Side-chain swaps in a nanobody directed at an Acer pentatricopeptide repeat protein

A binder for this site has to cover aromatic and aliphatic side chains while accommodating the acidic groups beside them, which are costly to bury without a partner. The site spans helices and an adjoining loop of a pentatricopeptide repeat-containing protein from Acer, and the binder is a nanobody. All structures and binding changes described here are computed predictions, with no laboratory measurement behind them.

Target sequence: MQEKYNIAPKLQHYDDLIDLLARAGNLVDALKVIQHMPIEADVLAWKAILSASAKLGNVVIGEKAALRAIELNPNDFSSYVMLSNIYAKAGKWDDVA

Starting nanobody: QVQLQESGGGLVQAGGSLRLSCAASGRTLRIIRMGWFRQAPGKEREFVAAIFLPIGNTNYADSVKGRFTISRDNAKNTVYLQMNSLKPEDTAVYYCAAKALTSDSGVPKYWGQGTQVTVSS

Here is the predicted structure of the unmutated complex.
């Protein structure tokens, strides 16, 4: 209970920042926030990045975001659907970047 | 890690059919995508077909649409490529590929050793 309350206020600030950056198409900056924040990113942060990646067709960032979102909530089929959309939009599978 | 074993390649006459299989072993629970690529002599490796395992949706190269079908058997961790109406230009080494989620480094890609398909006229 105590840790939830401490994490929730700080986490919501980071979620909002990550969502803002992702919606603006600044996926690399959104990832930098996650990498440097002092607490673990939640599924909302990763799904914001994943959703933006799906819109942009960014396979590398989208796969990473999908991995993290699925680890946090394996039963959330929306993360699988968004990853499927990334692959469909990219068209090509042999992209190693 | 994931290991991929192809089978079903061989020699077939134009207009014929072949069915390729690719069995995955090792840490297979996190495989999310499997598919096929091919490489003819003197050409770049090209995408043929893929299936996204969690949902089952498929993608095909334009050159094989309507002739090739990718399918899966999740219980056996195996995908199949049914190749119908084969043409001499389908002659190539066919490679199975898989992408798996890992906890340490994104979504690495794994390759099989390849199986030769030769279509004679």

Numbering is sequential along each chain, without an antibody scheme. In the starting model, binder R33, F37, F47, A50, A97 and K99 surround target W93. Binder F52, P54 and I55 in CDR2 cover the target helix bearing Y80 and Y87, while binder R30 and K99 form salt bridges with target E71 and E63, respectively. Every swap is in the binder, and each mutant is built from and compared with the parent, the best design so far.

1. R33→Y/G106→N changes a CDR1 arginine lying against target Y87 and W93 and a CDR3 glycine grazing target L67. The pair is predicted to be tolerated, with no clear gain, and the parent stays. Y33 meets the same two rings, N106 finds no lasting partner, and binder K99 gains contact with target Y87. An aromatic ring can plausibly stand in for the flat guanidinium group here.

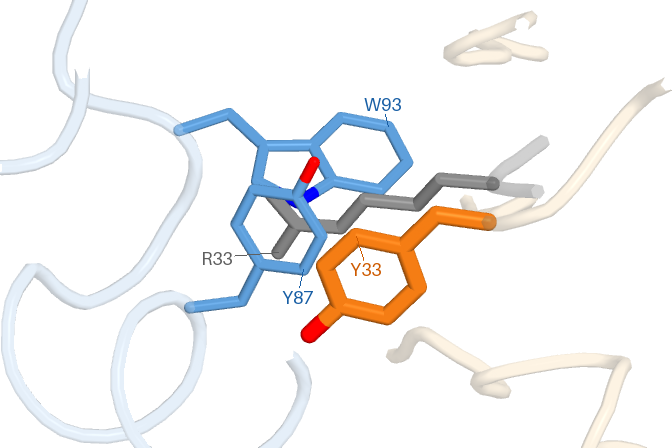
R33→Y beside target Y87 and W93, with the old side chain gray, the new one orange and target residues blue. In every panel, a dashed line is a polar contact in that particular model; the text follows the consensus of the predictions, so the two can differ.

2. R30→K alters the CDR1 residue that pairs with target E71. Predicted affinity is essentially unchanged, and the swap is not kept. K30 makes no persistent contact, and binder I55 loses touch with target Y80. The salt bridge therefore seems to contribute little, as is common for ion pairs open to water.

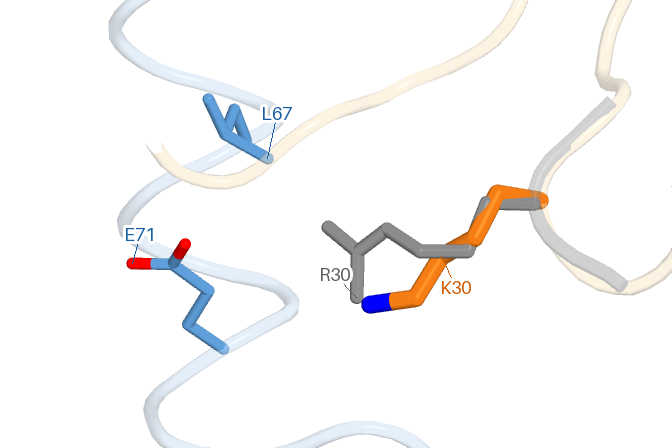
R30→K with target L67 and E71.

3. N57→T/G106→S replaces two marginal contacts, with target S84 in CDR2 and target L67 in CDR3. This mutant is expected to enhance affinity greatly and becomes the parent. T57 still only brushes target S84, but S106 makes a backbone hydrogen bond to target W93. Binder F37 gains target D95, and binder V107 leaves target E63. CDR3 may now sit better against the target loop, although neither swap is tested alone.

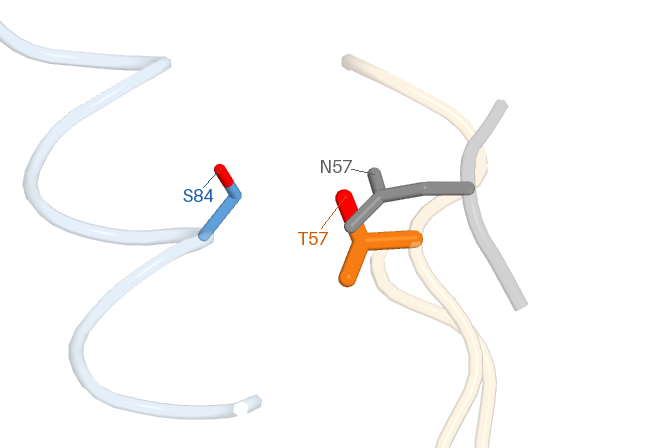
N57→T next to target S84.

4. K99→I/T102→D changes two CDR3 residues: K99 rests against target W93 and pairs with target E63, and T102 skims target L67. The combination is predicted to be severely damaging and is discarded. The model cannot place the binder reliably, so no new contacts can be read. Removing a cation and adding an anion near an acidic surface is a plausible cause.

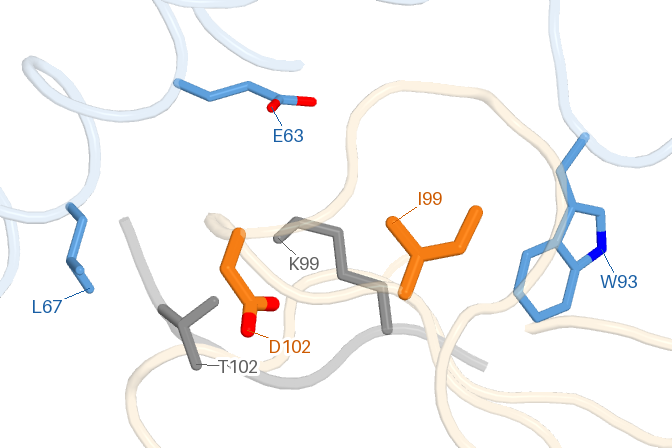
K99→I/T102→D with target E63, L67 and W93.

5. S106→G/P108→K replaces the CDR3 serine bonded to target W93 and the proline lying against target W93 and D95. The mutant is expected to reduce affinity, so the parent stands. G106 only grazes target L67, K108 has no stable partner, and binder F37 loses target D95. Both swaps add backbone freedom, which may loosen CDR3 from the target loop.

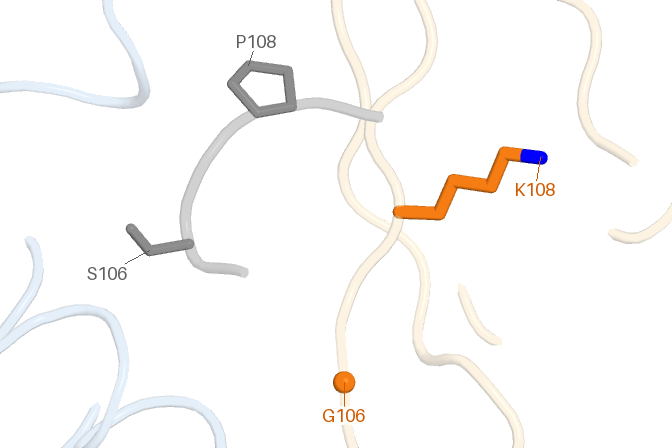
S106→G/P108→K, with the old binder laid onto the new pose.

6. I55→L/D104→Y alters a CDR2 residue touching target F77, Y80 and V81 and a CDR3 aspartate without a regular contact. The pair is predicted to be advantageous, and both swaps pass into the parent. L55 keeps the same neighbors, Y104 has no settled partner in this model, and binder N59 comes against target Y87. The contacts offer little explanation; a better leucine fit or less negative charge near an acidic target could contribute.

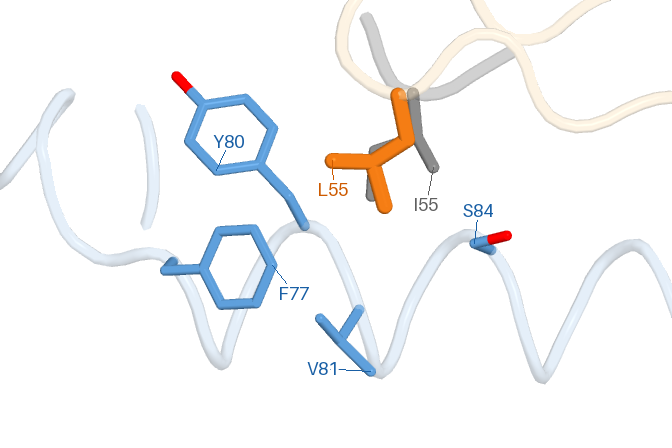
I55→L among target F77, Y80, V81 and S84.

7. L101→V shortens the CDR3 side chain resting on target L67. The swap is predicted to be tolerated, but brings no advantage and is not retained. V101 meets target I70 and E71 instead, while binder N59 trades packing against target Y87 for a hydrogen bond to its backbone. One modest nonpolar contact apparently substitutes for another.

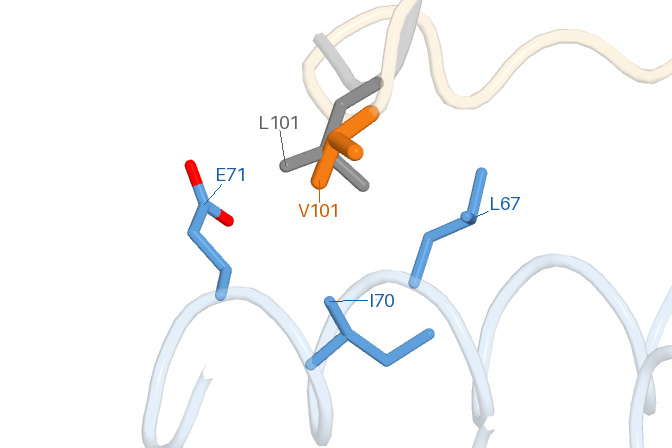
L101→V with target L67, I70 and E71.

8. V107→A/P108→L changes adjacent CDR3 residues, the valine covering target D94, D95 and V96 and the proline touching target W93 and D95. The mutant is expected to reduce affinity sharply and is dropped. The binder shifts, leaving A107 barely reaching target E63 and L108 without a steady partner. Target D95 loses binder F37 and its salt bridge with binder R45, and target W93 loses binder F47. The original pair probably helps seat the target loop against the framework.

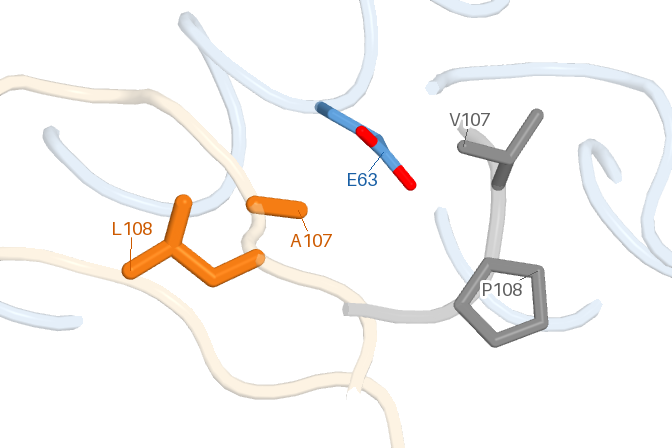
V107→A/P108→L near target E63, with the old binder laid onto the new pose.

9. S105→I puts a branched hydrocarbon in place of a CDR3 serine that lightly touches target E63. It is predicted to be strongly damaging, and serine stays. I105 makes no lasting contact. Binder R45 loses its salt bridge to target D95 and binder S106 its hydrogen bond to target W93, although binder K109 now reaches both target residues. The small serine may matter mainly for the CDR3 shape it permits.

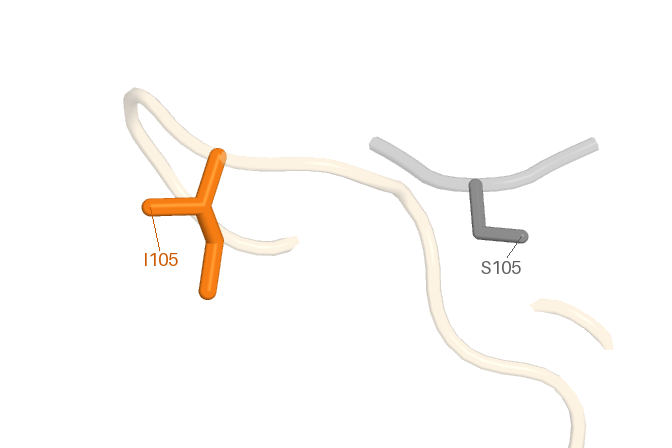
S105→I, with the old binder laid onto the new pose.

10. P54→V/N59→L alters CDR2 residues lying against target Y80 and Y87, respectively. A large reduction in affinity is expected, and the parent is kept. No dependable pose emerges. Losing the proline's backbone restraint or the asparagine's polar amide could be responsible, but the two effects cannot be separated.

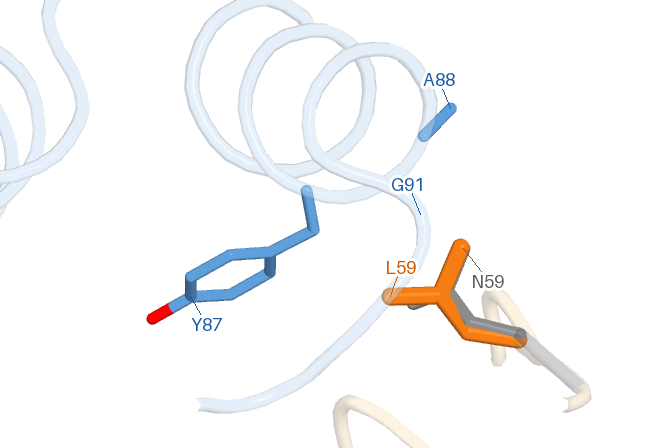
N59→L with target Y87, A88 and G91, the mutant laid onto the parent's pose.

11. A50→R/F52→Y enlarges two CDR2 residues: A50 sits against target W93, and F52 against target Y80, L83, S84 and Y87. The mutant is predicted to be highly damaging and is set aside. Its placement is too uncertain to assign contacts. Arginine may crowd the space for target W93, and the added hydroxyl may fit poorly against the helix.

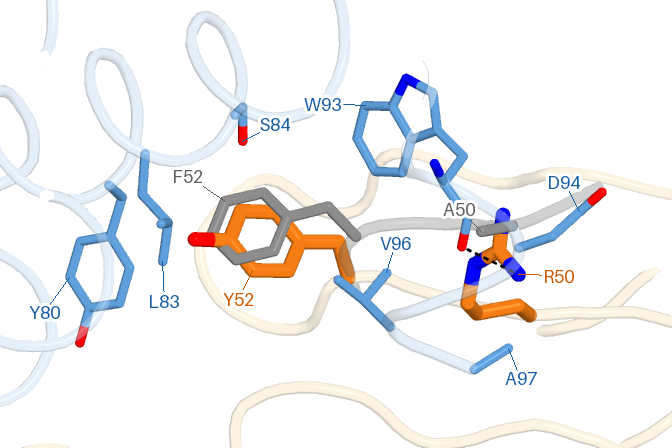
A50→R/F52→Y with target Y80, L83, S84, W93, D94, V96 and A97.

12. L101→M gives the CDR3 position touching target L67 a longer, unbranched side chain. This swap is expected to enhance affinity and joins the parent. M101 lies against target I70 and E71. Valine reaches the same residues without benefit, so the gain probably comes from how closely the flexible methionine fits them.

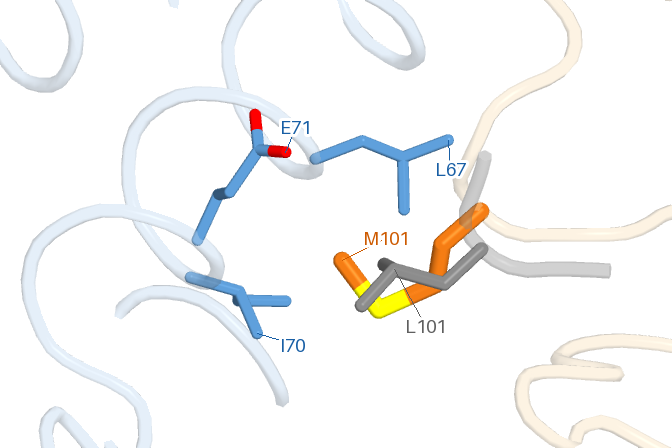
L101→M with target L67, I70 and E71.

13. K99→R keeps the charge of the CDR3 residue that touches target W93 and pairs with target E63. The swap is predicted to be damaging, and lysine remains. R99 preserves both contacts, including the salt bridge, and binder N59 gains a hydrogen bond to the backbone of target Y87. These contacts do not explain the loss, though the broader guanidinium may fit less well.

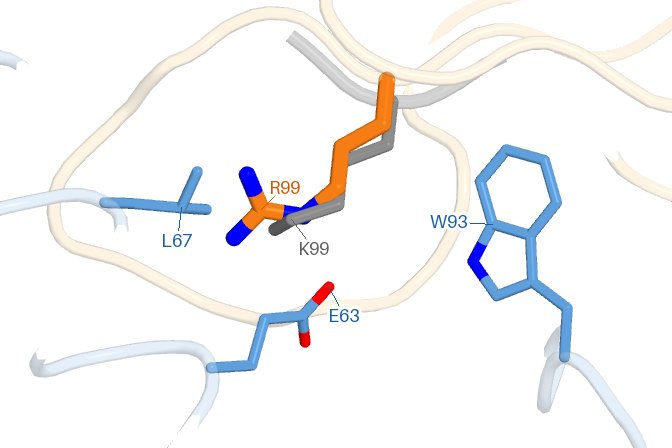
K99→R with target E63, L67 and W93.

14. N59→I/A97→L changes the CDR2 asparagine against target Y87 and a CDR3 alanine at the edge of target W93. Together they are expected to reduce affinity substantially, and neither is kept. I59 meets target G91 and L97 presses on target W93, but the binder moves, breaking the bonds from its R45 to target D95 and its S106 to target W93. Extra bulk beside the tryptophan may displace the target loop.

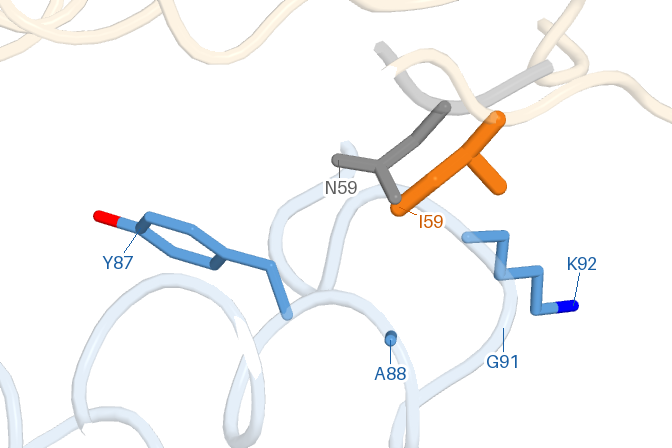
N59→I with target Y87, A88, G91 and K92.

15. F52→S/S103→E replaces the CDR2 ring spanning target Y80, L83, S84 and Y87 and a CDR3 serine brushing target L67. The pair is predicted to be severely damaging and is rejected. S52 retains only target Y87, E103 has no stable partner, and in the shifted pose binder F37 and R45 lose target D95. Loss of the broad aromatic surface is a likely cause, perhaps compounded by the added negative charge.

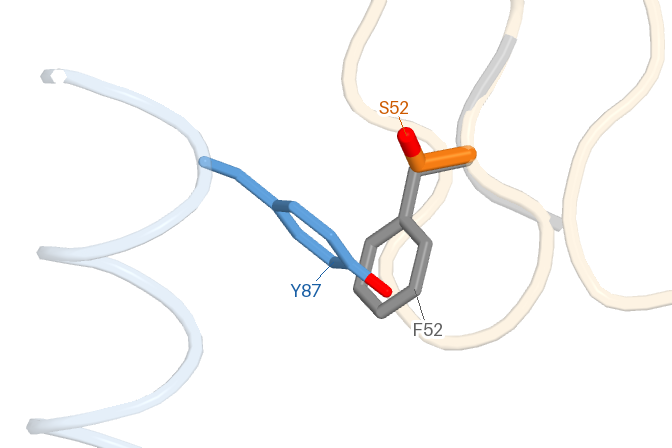
F52→S beside target Y87, with the old binder laid onto the new pose.

16. K99→M puts a neutral chain of similar length at the CDR3 position contacting target E63 and W93. It is expected to reduce affinity greatly, leaving the parent in place. M99 still touches both residues but cannot form the salt bridge, and binder V107 loses target D94. This single swap suggests that the charge matters, consistent with the milder predicted penalty for arginine and the large one for the mutant carrying isoleucine.

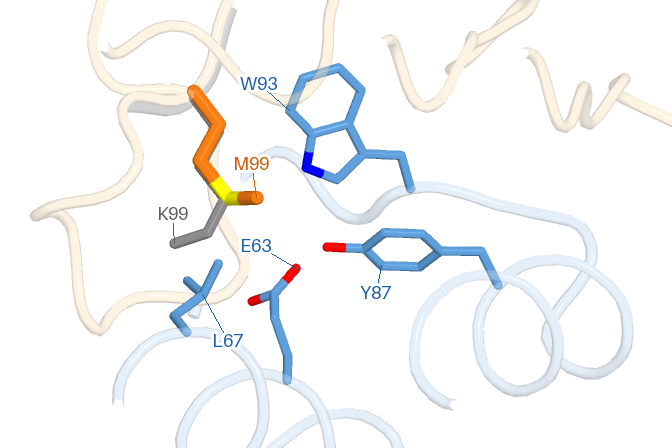
K99→M with target E63, L67, Y87 and W93.

17. Y104→V/P108→F changes the CDR3 tyrosine, which in the current parent lies against target R68 and hydrogen-bonds to it, and the proline on target W93 and D95. The mutant is predicted to be strongly damaging and is not pursued. V104 scarcely reaches target R68, and F108 finds no regular contact. The pose shifts, separating binder F37 and R45 from target D95. Either swap could contribute, but every mutant lacking P108 loses packing at target D95, which suggests a structural role for the proline.

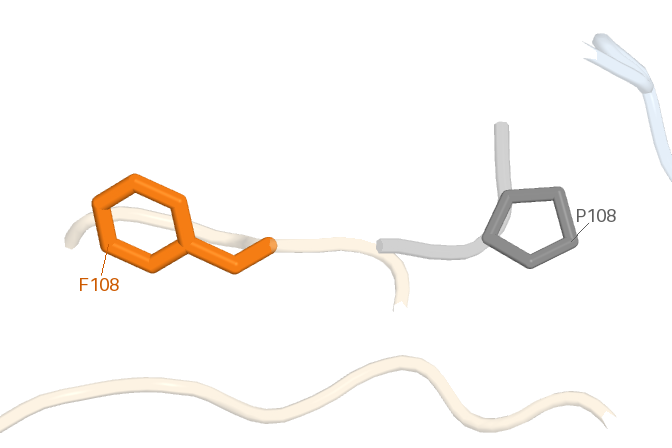
P108→F, with the old binder laid onto the new pose.

18. N59→Y/M101→T alters the CDR2 contact with target Y87 and the CDR3 contact with target I70 and E71. A steep reduction in affinity is expected, and the parent is unchanged. Y59 hydrogen-bonds to target S84 and covers target Y87 and A88, whereas T101 has no persistent partner. Binder R45 and S106 lose their bonds to the target loop. These losses apparently outweigh the tyrosine's new contacts, although either swap could have disturbed the loop.

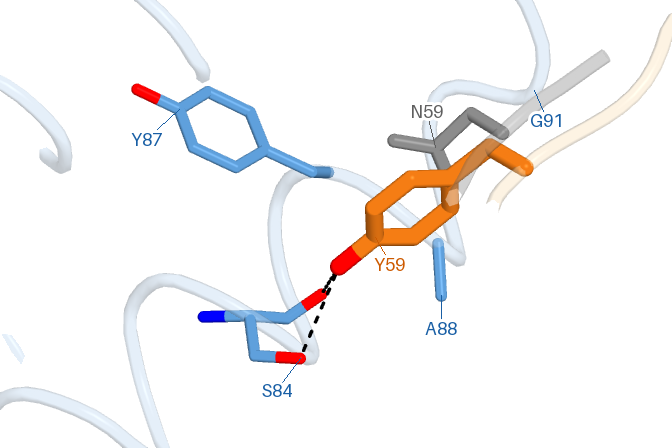
N59→Y with target S84, Y87, A88 and G91.

19. I32→L/P54→L changes a CDR1 residue resting on target L67 and the CDR2 proline against target Y80. The combination is predicted to be very damaging and is not adopted. The model gives no trustworthy arrangement of the complex. Both mutants lacking P54 behave this way, hinting that its ring shapes CDR2, but each carries a second swap.

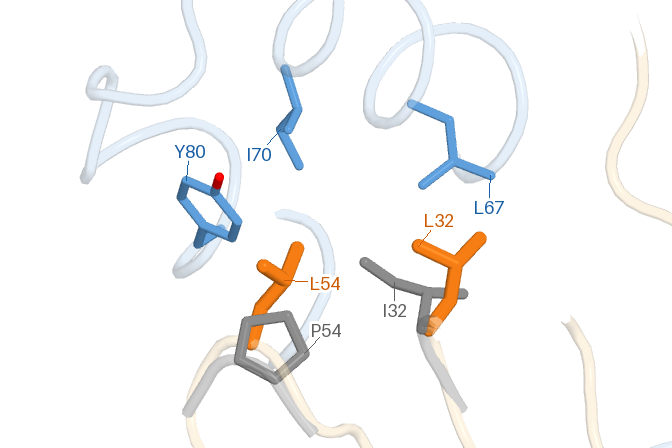
I32→L/P54→L with target L67, I70 and Y80, the mutant laid onto the parent's pose.

The best design is mutant 12, which carries I55→L/N57→T/L101→M/D104→Y/G106→S. Together these swaps are expected to enhance affinity greatly over the start. Its interface is modelled with confidence and includes hydrogen bonds from binder T57 to target S84 and from binder Y104 to target R68.

Final nanobody: QVQLQESGGGLVQAGGSLRLSCAASGRTLRIIRMGWFRQAPGKEREFVAAIFLPLGTTNYADSVKGRFTISRDNAKNTVYLQMNSLKPEDTAVYYCAAKAMTSYSSVPKYWGQGTQVTVSS

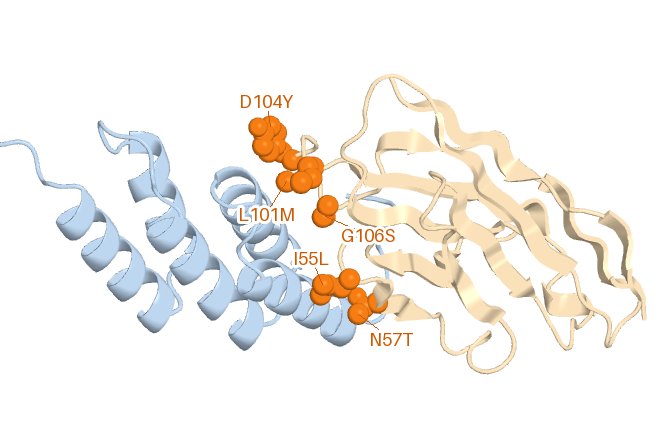
The final complex, with the target pale blue, the binder pale orange and side chains that differ from the start shown as orange spheres.

The predictions favor a binder that encloses target W93 and holds the acidic loop following it. Binder F37 and F47 provide aromatic walls, small residues at 50 and 97 appear to leave room for the tryptophan, and R45 pairs with target D95. In CDR3, the preferred run is S105, S106, V107 and P108, with the last three lying along the target loop. Binder position 99 calls for a positive charge facing target E63, and lysine fares better than arginine.

On the target helices, the predictions favor binder F52 flanked by P54 and an aliphatic residue at 55, with small polar side chains at 57 and 59. Methionine is preferred at binder position 101, against target I70 and E71, and tyrosine at 104 suits target R68. Binder positions 30 and 33 accept the alternatives tried.

The models disfavor neutralizing binder K99 and adding branched bulk at 105. On the weaker evidence of paired swaps, they also disfavor replacing either interface proline, shrinking F52 or V107, and enlarging A50 or A97. New local contacts do not appear to compensate when the binder's hold on target W93 and D95 is disturbed.